The starting design was a 124-residue nanobody, modelled with its CDR3 loop along a strand of a DUF1108 family protein from Staphylococcus aureus. All structures and binding effects here were computed, not measured, and may be mistaken.

Target: MLIETIATGSSGFNVDGFDFQLRVKKRAYSVEIVVLDHEGNSIDGLLVSDENDLYTALDILKQSIYEWIENNTDEQDRLINLVMKW

Starting nanobody: QVQLQESGGGLVQAGGSLRLSCAASGRTFRRYQMGWFRQAPGKEREFVAAINWRGDKTYDADSVKGRFAISRDNAKNTVYLQMNSLKPEDTAVYYCAASRLVSGPLGEDDVDYWGQGTQVTVSS

In silico complex, binder last:
């Protein structure tokens, strides 16, 4: 019931200086939430059938984002991004 | 990609117990909800149990409630199904499943990866 009120769409965001997109897509009995990198490649995706699970879903995706950063960027780029925030 | 391999099936007397294991290969095991399905001869595959990614919530089919317990060991990338008080109607091929569905009971359409199955036979 409440899951049907979640709007489809996408929104960009930044983590530790790296750009991502969160894309939300309705399915018959669930909502698919996908995180994309800056080039539009899928990093991870989840299905949510109950709106009470949305924060849990975002926690899982957040861990996937940090794993992606660790595996797909070098340490020097991460340090430069942190300094640029200062 | 996740690959799932079941083990622990076999022949057991009614009233007995078995513990099924499902080993997952792949560093992404921790993010999946894991579950078990079963298929008896001539019947549709049915949901048995599921456990969320942290292992702190479980869901059981009514037919196995109180008798079966699902658990997971994220350090070993393994999910278990402890089956107690077995009945002849529990005879089936048991399948391990992994799903991107965050929580709740699983339908077949929710499953992203299936194991090959392990036979459980309960004699009367």
């Amino acid at each position: 019931m409440l899951i049907e009120t979640i709007a489809t769409g996408s929104s960009g965001f930044n983590v530790d200086g790296f750009d991502f997109q969160l894309r939300v897509k309705k399915r018959a009995y669930s909502v698919e939430i996908v995180v994309l990198d800056h080039e539009g490649n899928s990093i991870d995706g989840l299905l949510v059938s109950d709106e009470n699970d949305l924060y849990t879903a975002l926690d899982i995706l957040k861990q996937s984002i940090y794993e992606w950063i660790e595996n797909n960027t070098d340490e020097q780029d991460r340090l430069i991004n942190l300094v640029m925030k200062w | 990609q996740v690959q799932l391999q079941e083990s622990g099936g076999g022949l057991v007397q009614a009233g007995g117990s078995l513990r099924l294991s499902c080993a997952a290969s792949g560093r992404t095991f921790r993010r999946y909800q894991m579950g078990w399905f079963r298929q008896a001869p001539g019947k549709e595959r049915e949901f048995v149990a599921a456990i969320n990614w942290r292992g702190d919530k479980t869901y059981d089919a009514d037919s196995v409630k109180g008798r079966f317990a699902i658990s997971r060991d994220n350090a070993k990338n393994t999910v278990y199904l402890q089956m107690n008080s077995l009945k002849p109607e529990d005879t089936a091929v048991y399948y391990c499943a992994a799903s991107r569905l965050v929580s709740g009971p699983l339908g077949e359409d929710d499953v992203d990866y299936w194991g090959q199955g392990t036979q459980v036979t309960v004699s009367s």

Residues are numbered sequentially along each chain, not by an antibody scheme. In CDR3, Arg100 and Val102 made backbone hydrogen bonds to target Leu47, while Leu101 packed against that residue. Val102 also reached target Leu46 and a helix bearing Asp53, Thr56, Ala57 and Ile60. Trp53 of CDR2 rested on the same helix, and Arg31 of CDR1 formed a salt bridge with target Asp44. Each step altered the best design so far, the incumbent.

The R27L variant, modelled in complex with the target, was seemingly no different as a binder. This CDR1 arginine had only grazed target Asn71, and leucine found no lasting partner. Contacts elsewhere were traded without net benefit, and the starting design remained the incumbent.

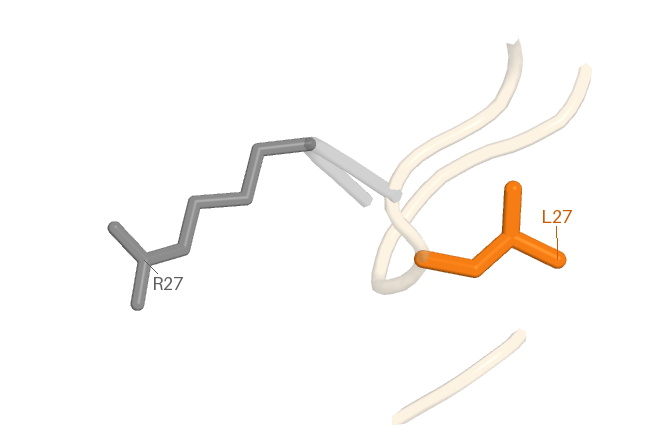
R27L, with the old binder laid onto the new pose and no target residue near enough to draw; close-ups show old side chains gray, new ones orange and target residues blue. In every panel, a dashed line is a polar contact in that particular model; some don't hold up in repeat predictions, and the text doesn't count them.

As long as R27Y and R100Y were included, the binder was predicted to underperform the incumbent. Binder Arg100 had formed a salt bridge with target Glu32 and lain against Gly45 and Leu46, though near the like charge of target Arg27. Tyrosine could not supply that bridge, but the variant had no reliable placement and neither change could be blamed alone. Both were dropped.

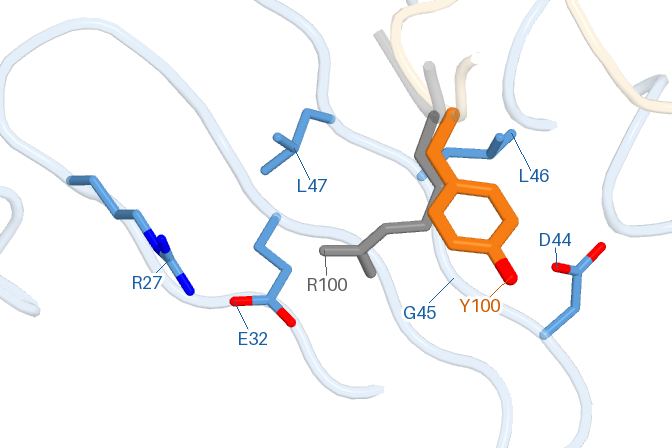
R100Y with target Arg27, Glu32 and Asp44 through Leu47.

There was reason to expect that R100H made binding weaker. Histidine is shorter than arginine and mostly uncharged, so it probably could not serve target Glu32 as well. The binding geometry became uncertain, and arginine stayed.

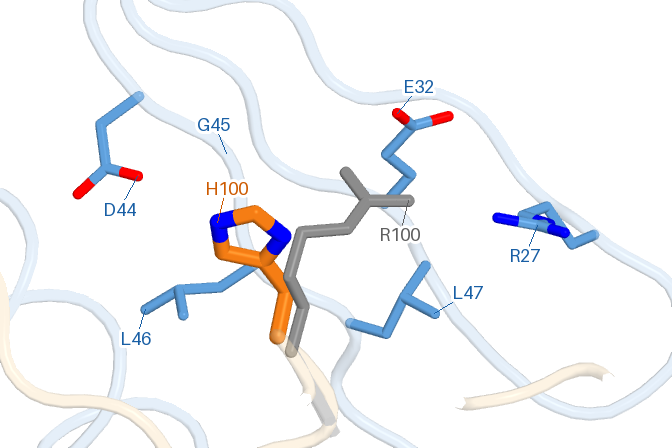
R100H with target Arg27, Glu32 and Asp44 through Leu47.

Under G107R, predicted binding was improved. The CDR3 glycine had made no steady contact, whereas arginine lay against Tyr29 in a target loop; its long chain and flat, charged tip suit an aromatic ring. Binder Asp109 also gained a backbone hydrogen bond and a salt bridge with target Arg27, while Trp53 lost target Gln63. Engaging this loop apparently outweighed that loss, and the variant became the incumbent.

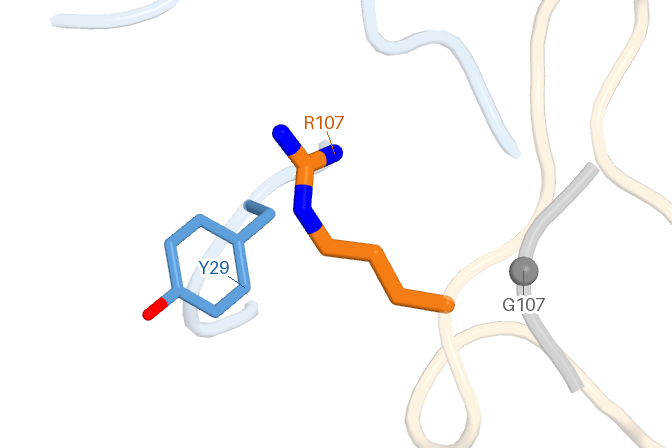
G107R with target Tyr29.

What R100I and V102K produced in the model was much weaker binding. Isoleucine removed the charge that had paired with target Glu32, and lysine put a long, charged chain where valine had nestled between target Leu46 and the helix. Either could have done the harm, and no dependable arrangement emerged to tell them apart. Neither was kept.

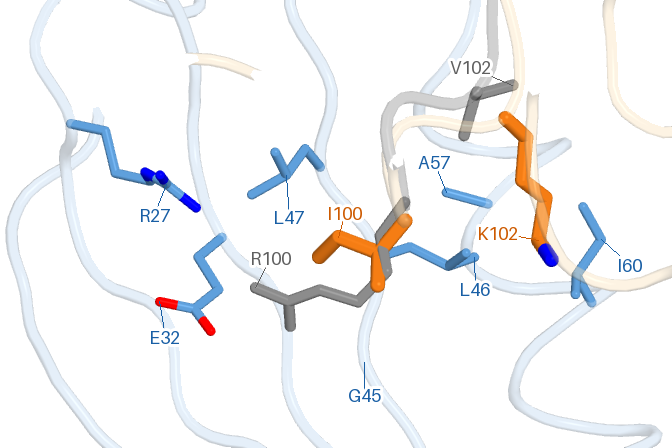
R100I and V102K laid onto the earlier design's pose, with target residues including Glu32, Leu46, Ala57 and Ile60.

For R100Q with S103Y, the predicted binding outlook was strongly negative. Glutamine is polar but cannot form arginine's salt bridge, and tyrosine is far bulkier than the CDR3 serine that had hydrogen-bonded to target Asp53. The complex could not be modelled with confidence, so these explanations remained inferences. The incumbent stood.

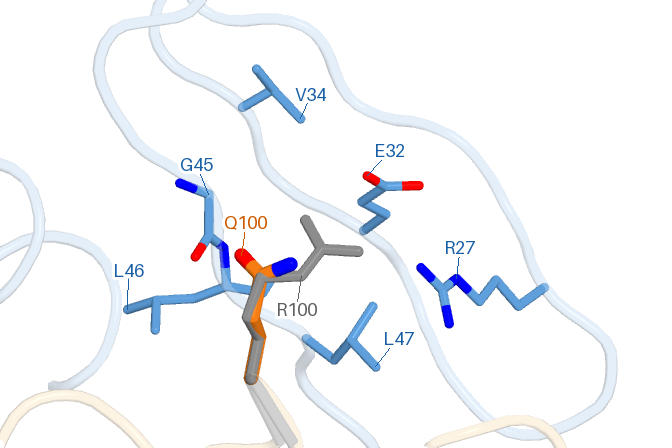
R100Q with target Arg27, Glu32, Val34 and Gly45 through Leu47.

The variant carrying R100K and S103Y, modelled with the target, was seemingly a far weaker binder. Lysine retained the positive charge, yet the placement was again unreliable. Charge at binder position 100 was therefore not enough in the presence of Tyr103, although lysine alone went untested. The pair was discarded.

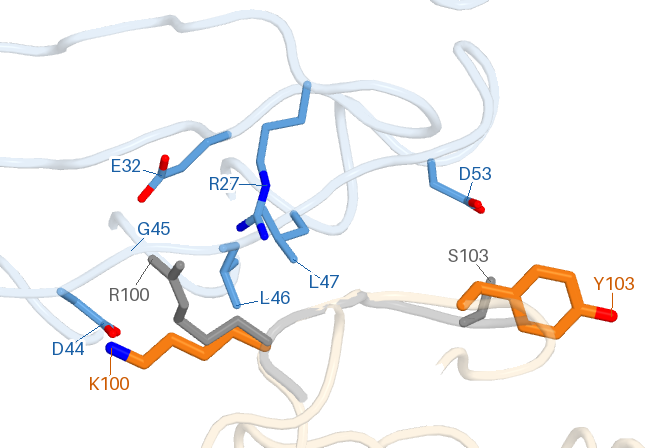
R100K and S103Y with target residues including Glu32, Asp44, Leu47 and Asp53.

With D110S included, the binder was expected to fall behind the incumbent. This CDR3 aspartate had only brushed target Ser30 and Leu47, and serine still brushed Leu47. However, neighbouring Asp109 lost its salt bridge to target Arg27. The negative charge at 110 may have helped hold this stretch near that arginine, and aspartate was retained.

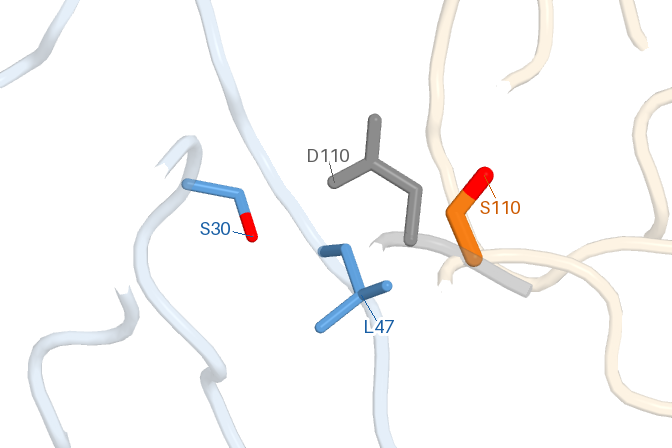
D110S with target Ser30 and Leu47.

There was reason to expect that R100L and L101F together made binding much weaker. Binder Leu101 had spread across target Leu47, Val48 and Ser49. Phenylalanine kept the hydrophobic character in a larger, stiffer shape, while leucine at 100 gave up the salt bridge. With no trustworthy structure, their effects could not be separated, and both were set aside.

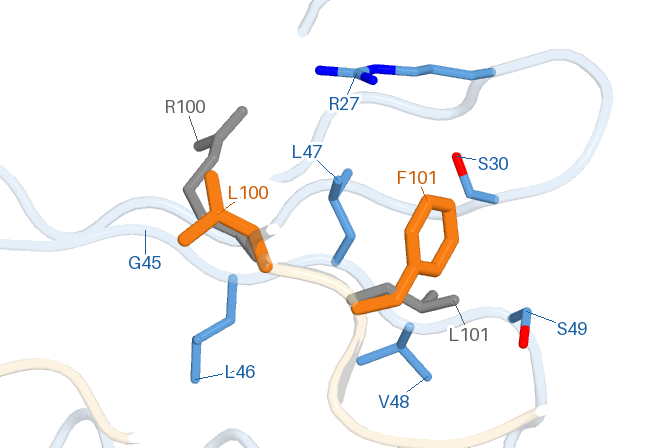
R100L and L101F with target Arg27, Ser30 and Gly45 through Ser49.

Under L101K and V102F, modelled binding was severely impaired. Lysine brought charge to a largely nonpolar stretch of the target strand, and phenylalanine may have been too big for valine's place between strand and helix. The model settled on no convincing arrangement, and the incumbent held.

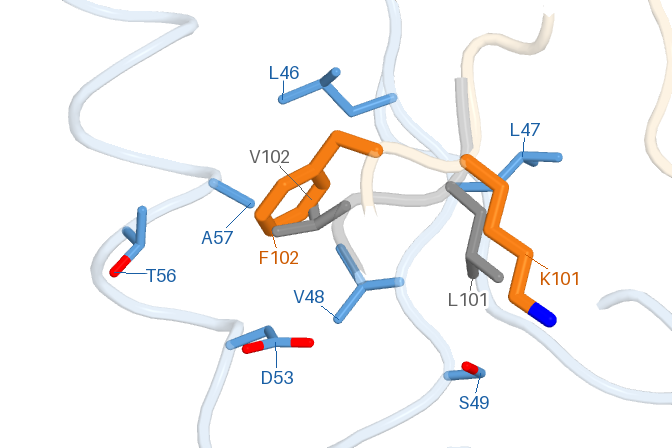
L101K and V102F with target Leu46 through Ser49, Asp53, Thr56 and Ala57.

What L101Y and D109S produced was weaker predicted binding. Tyrosine kept target Leu47 and Ser49 but exchanged Val48 for Ser30. Serine lost the aspartate's backbone hydrogen bond and salt bridge with target Arg27, and binder Arg107 came away from target Tyr29. The hold on both strand and loop thus appeared to suffer, and neither change went forward.

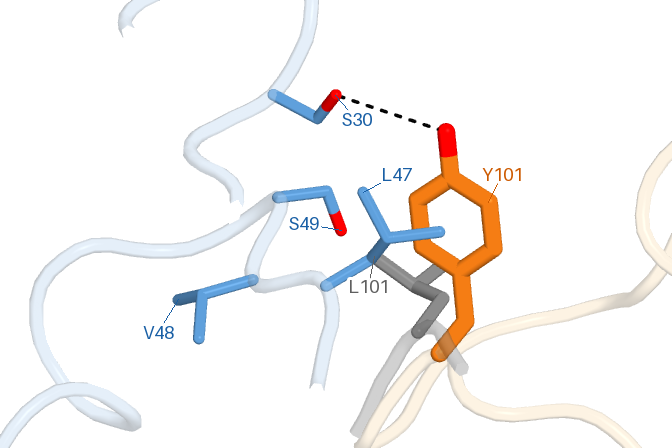
L101Y with target Ser30 and Leu47 through Ser49.

The computed binding outlook for L101S was negative. The small polar serine still touched target Leu47 but no longer reached Val48 or Ser49. Binder Asp110 took over the salt bridge to target Arg27 from Asp109 and settled against Leu47, which apparently did not repay the lost coverage. Leucine stayed.

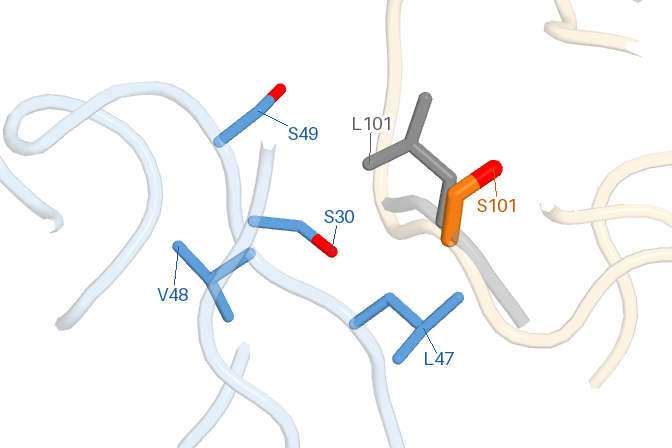
L101S with target Ser30 and Leu47 through Ser49.

The S103L variant, modelled with the target, appeared to be a weaker binder. Leucine had no hydroxyl to offer target Asp53 and placed nonpolar bulk near its charge. The resulting geometry was uncertain, but this lone change suggested, consistent with the tyrosine variants, that a small polar side chain suited the site. Serine was kept.

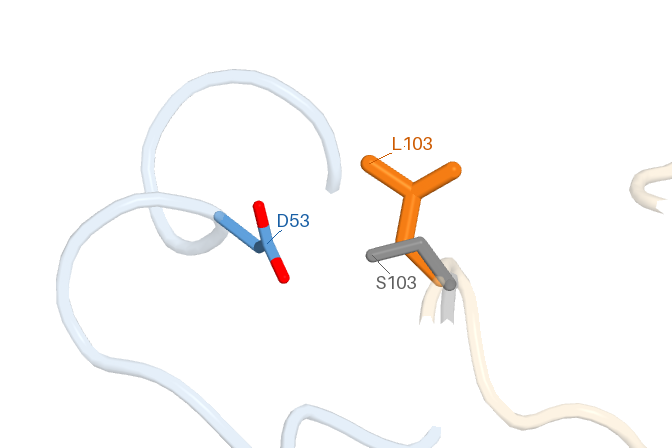
S103L with target Asp53.

So long as it carried R31Y and R100H, the binder was predicted to trail the incumbent. In the incumbent, Arg31 had salt bridges to target Asp44 and Glu67 and a hydrogen bond to Ser64. Tyrosine instead lay against Ile60 and Glu67, hydrogen-bonding to the latter. His100 kept the backbone pairing with target Leu47 and bonded to the Gly45 backbone, but lacked the bridge to Glu32, and binder Leu101 slipped off Val48. The new hydrogen bonds seemed a poor exchange for charge pairs, and both arginines remained.

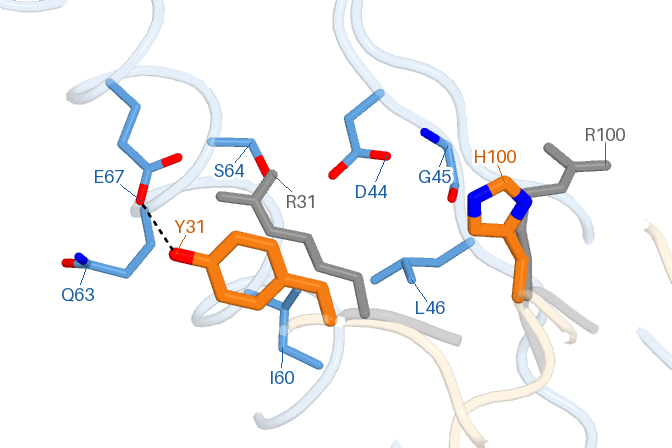
R31Y and R100H with target residues including Asp44, Gly45, Ile60, Ser64 and Glu67.

There was reason to expect that L101I weakened binding. Isoleucine matches leucine in size but branches nearer the backbone, and it kept target Leu47 and Ser49 while missing Val48. Binder Asp110 gained contact with Leu47, but Asp109 lost its bridge to target Arg27. Shape seemed to matter as well as hydrophobicity, and the change was dropped.

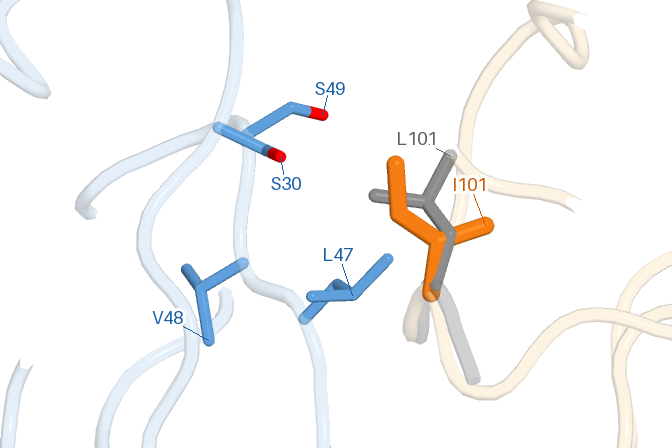
L101I with target Ser30 and Leu47 through Ser49.

Under L101N and V102F, predicted binding was greatly impaired. Asparagine put a polar amide where leucine had covered the target strand, and phenylalanine again replaced the compact valine. No credible placement resulted. Phe102 was a suspect in both variants that carried it, but it was never tested alone. The incumbent was unchanged.

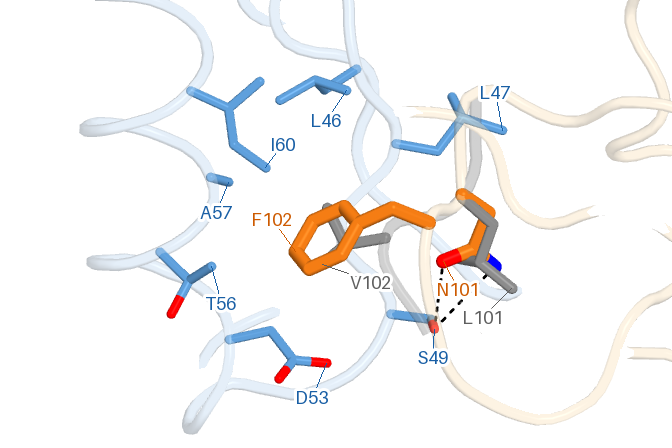
L101N and V102F with target residues including Leu46, Leu47, Asp53, Thr56 and Ile60.

What W53I and D109P produced in the model was tighter binding. Binder Trp53 had rested on target Ile60, whereas isoleucine only skimmed Leu46 and Ile60. Proline kept the backbone hydrogen bond to target Arg27 and added packing against Tyr29. Binder Asp110 took over the salt bridge with Arg27 and lay against Leu47, though Ser103 lost its bond to target Asp53. Proline's ring may have stiffened CDR3 while fitting the tyrosine, but the credit belonged to the pair, which entered the incumbent together.

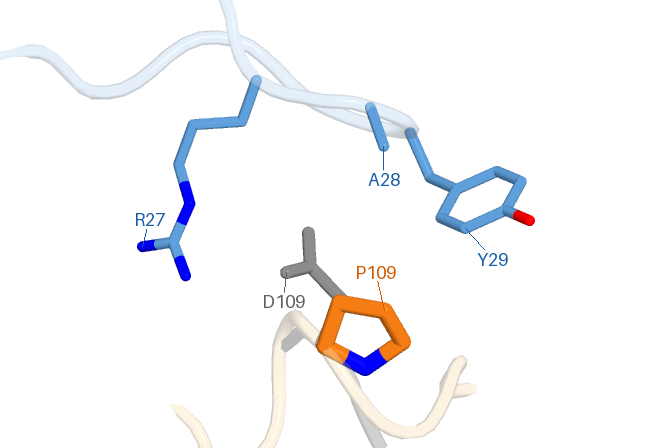
D109P with target Arg27, Ala28 and Tyr29.

For T28S, the predicted binding outlook was neutral. Neither threonine nor serine at this CDR1 position made steady contact with the target, so removing a methyl group plausibly mattered little. The change was not adopted.

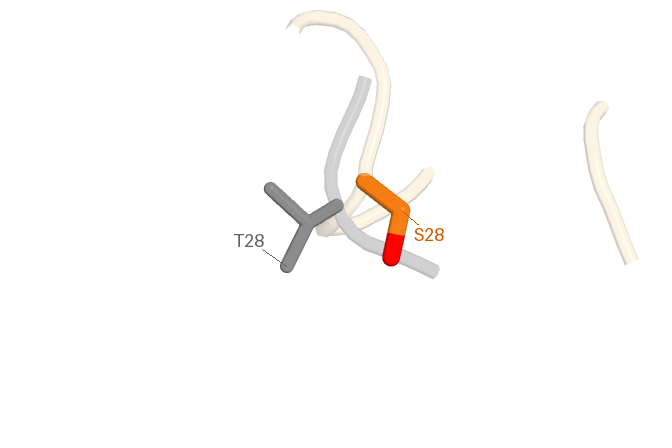
T28S, with no target residue near enough to draw.

The N52S variant, modelled in complex with the target, was seemingly a stronger binder. Neither side chain at this CDR2 position held a contact with the target. However, binder Lys57 gained a salt bridge to target Asp53, and Ser103 recovered its hydrogen bond to the same aspartate. The smaller residue may have let CDR2 settle differently, an indirect effect that the contacts could not establish. This variant became the incumbent.

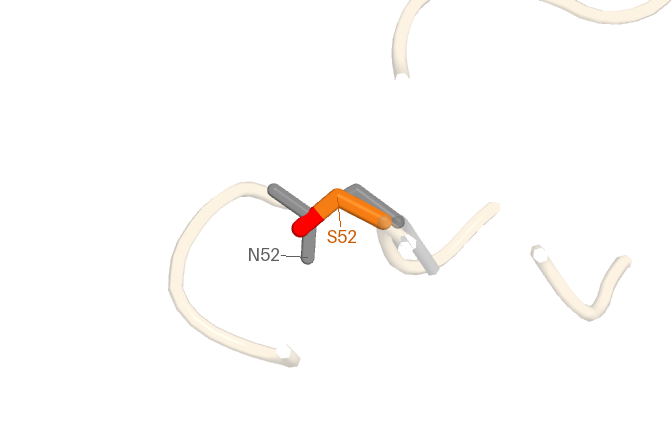
N52S, with no target residue near enough to draw.

The best design overall carried N52S, W53I, G107R and D109P. It was predicted to bind far better than the starting design, with moderate confidence in the modelled interface.

Final nanobody: QVQLQESGGGLVQAGGSLRLSCAASGRTFRRYQMGWFRQAPGKEREFVAAISIRGDKTYDADSVKGRFAISRDNAKNTVYLQMNSLKPEDTAVYYCAASRLVSGPLREPDVDYWGQGTQVTVSS

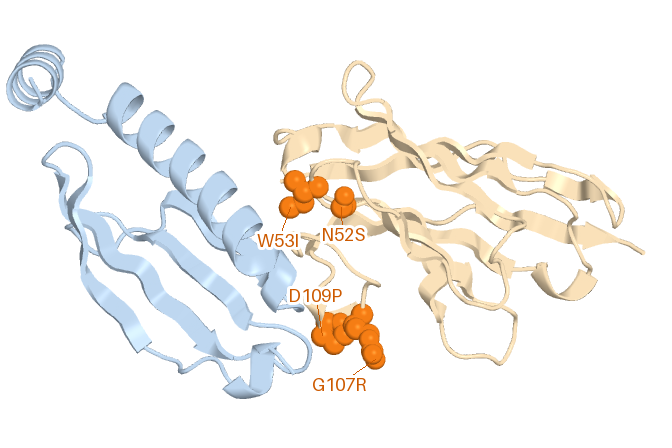
The whole final complex, with the target pale blue, the binder pale orange and side chains that differ from the start as orange spheres.

The predictions favored a binder whose positions 100 to 102 paired with the target strand at Leu47. They favored arginine at 100, whose acidic partner was target Glu32 earlier and Asp44 in the final model, where binder Arg31 also met Asp44. Leucine at 101 covered target Leu47 through Ser49, and compact valine at 102 fitted between strand and helix. Target Asp53 was served by a small hydrogen-bonding residue, binder Ser103, and a positive one, Lys57. At the target loop, the favored arrangement put binder Arg107 and Pro109 against Tyr29, and acidic Asp110 beside Arg27.

The predictions argued against replacing binder Arg100 or Leu101, adding nonpolar bulk at 103, or removing the charge at 110. Large or charged residues at 102 also looked unpromising, though they were seen only alongside other changes.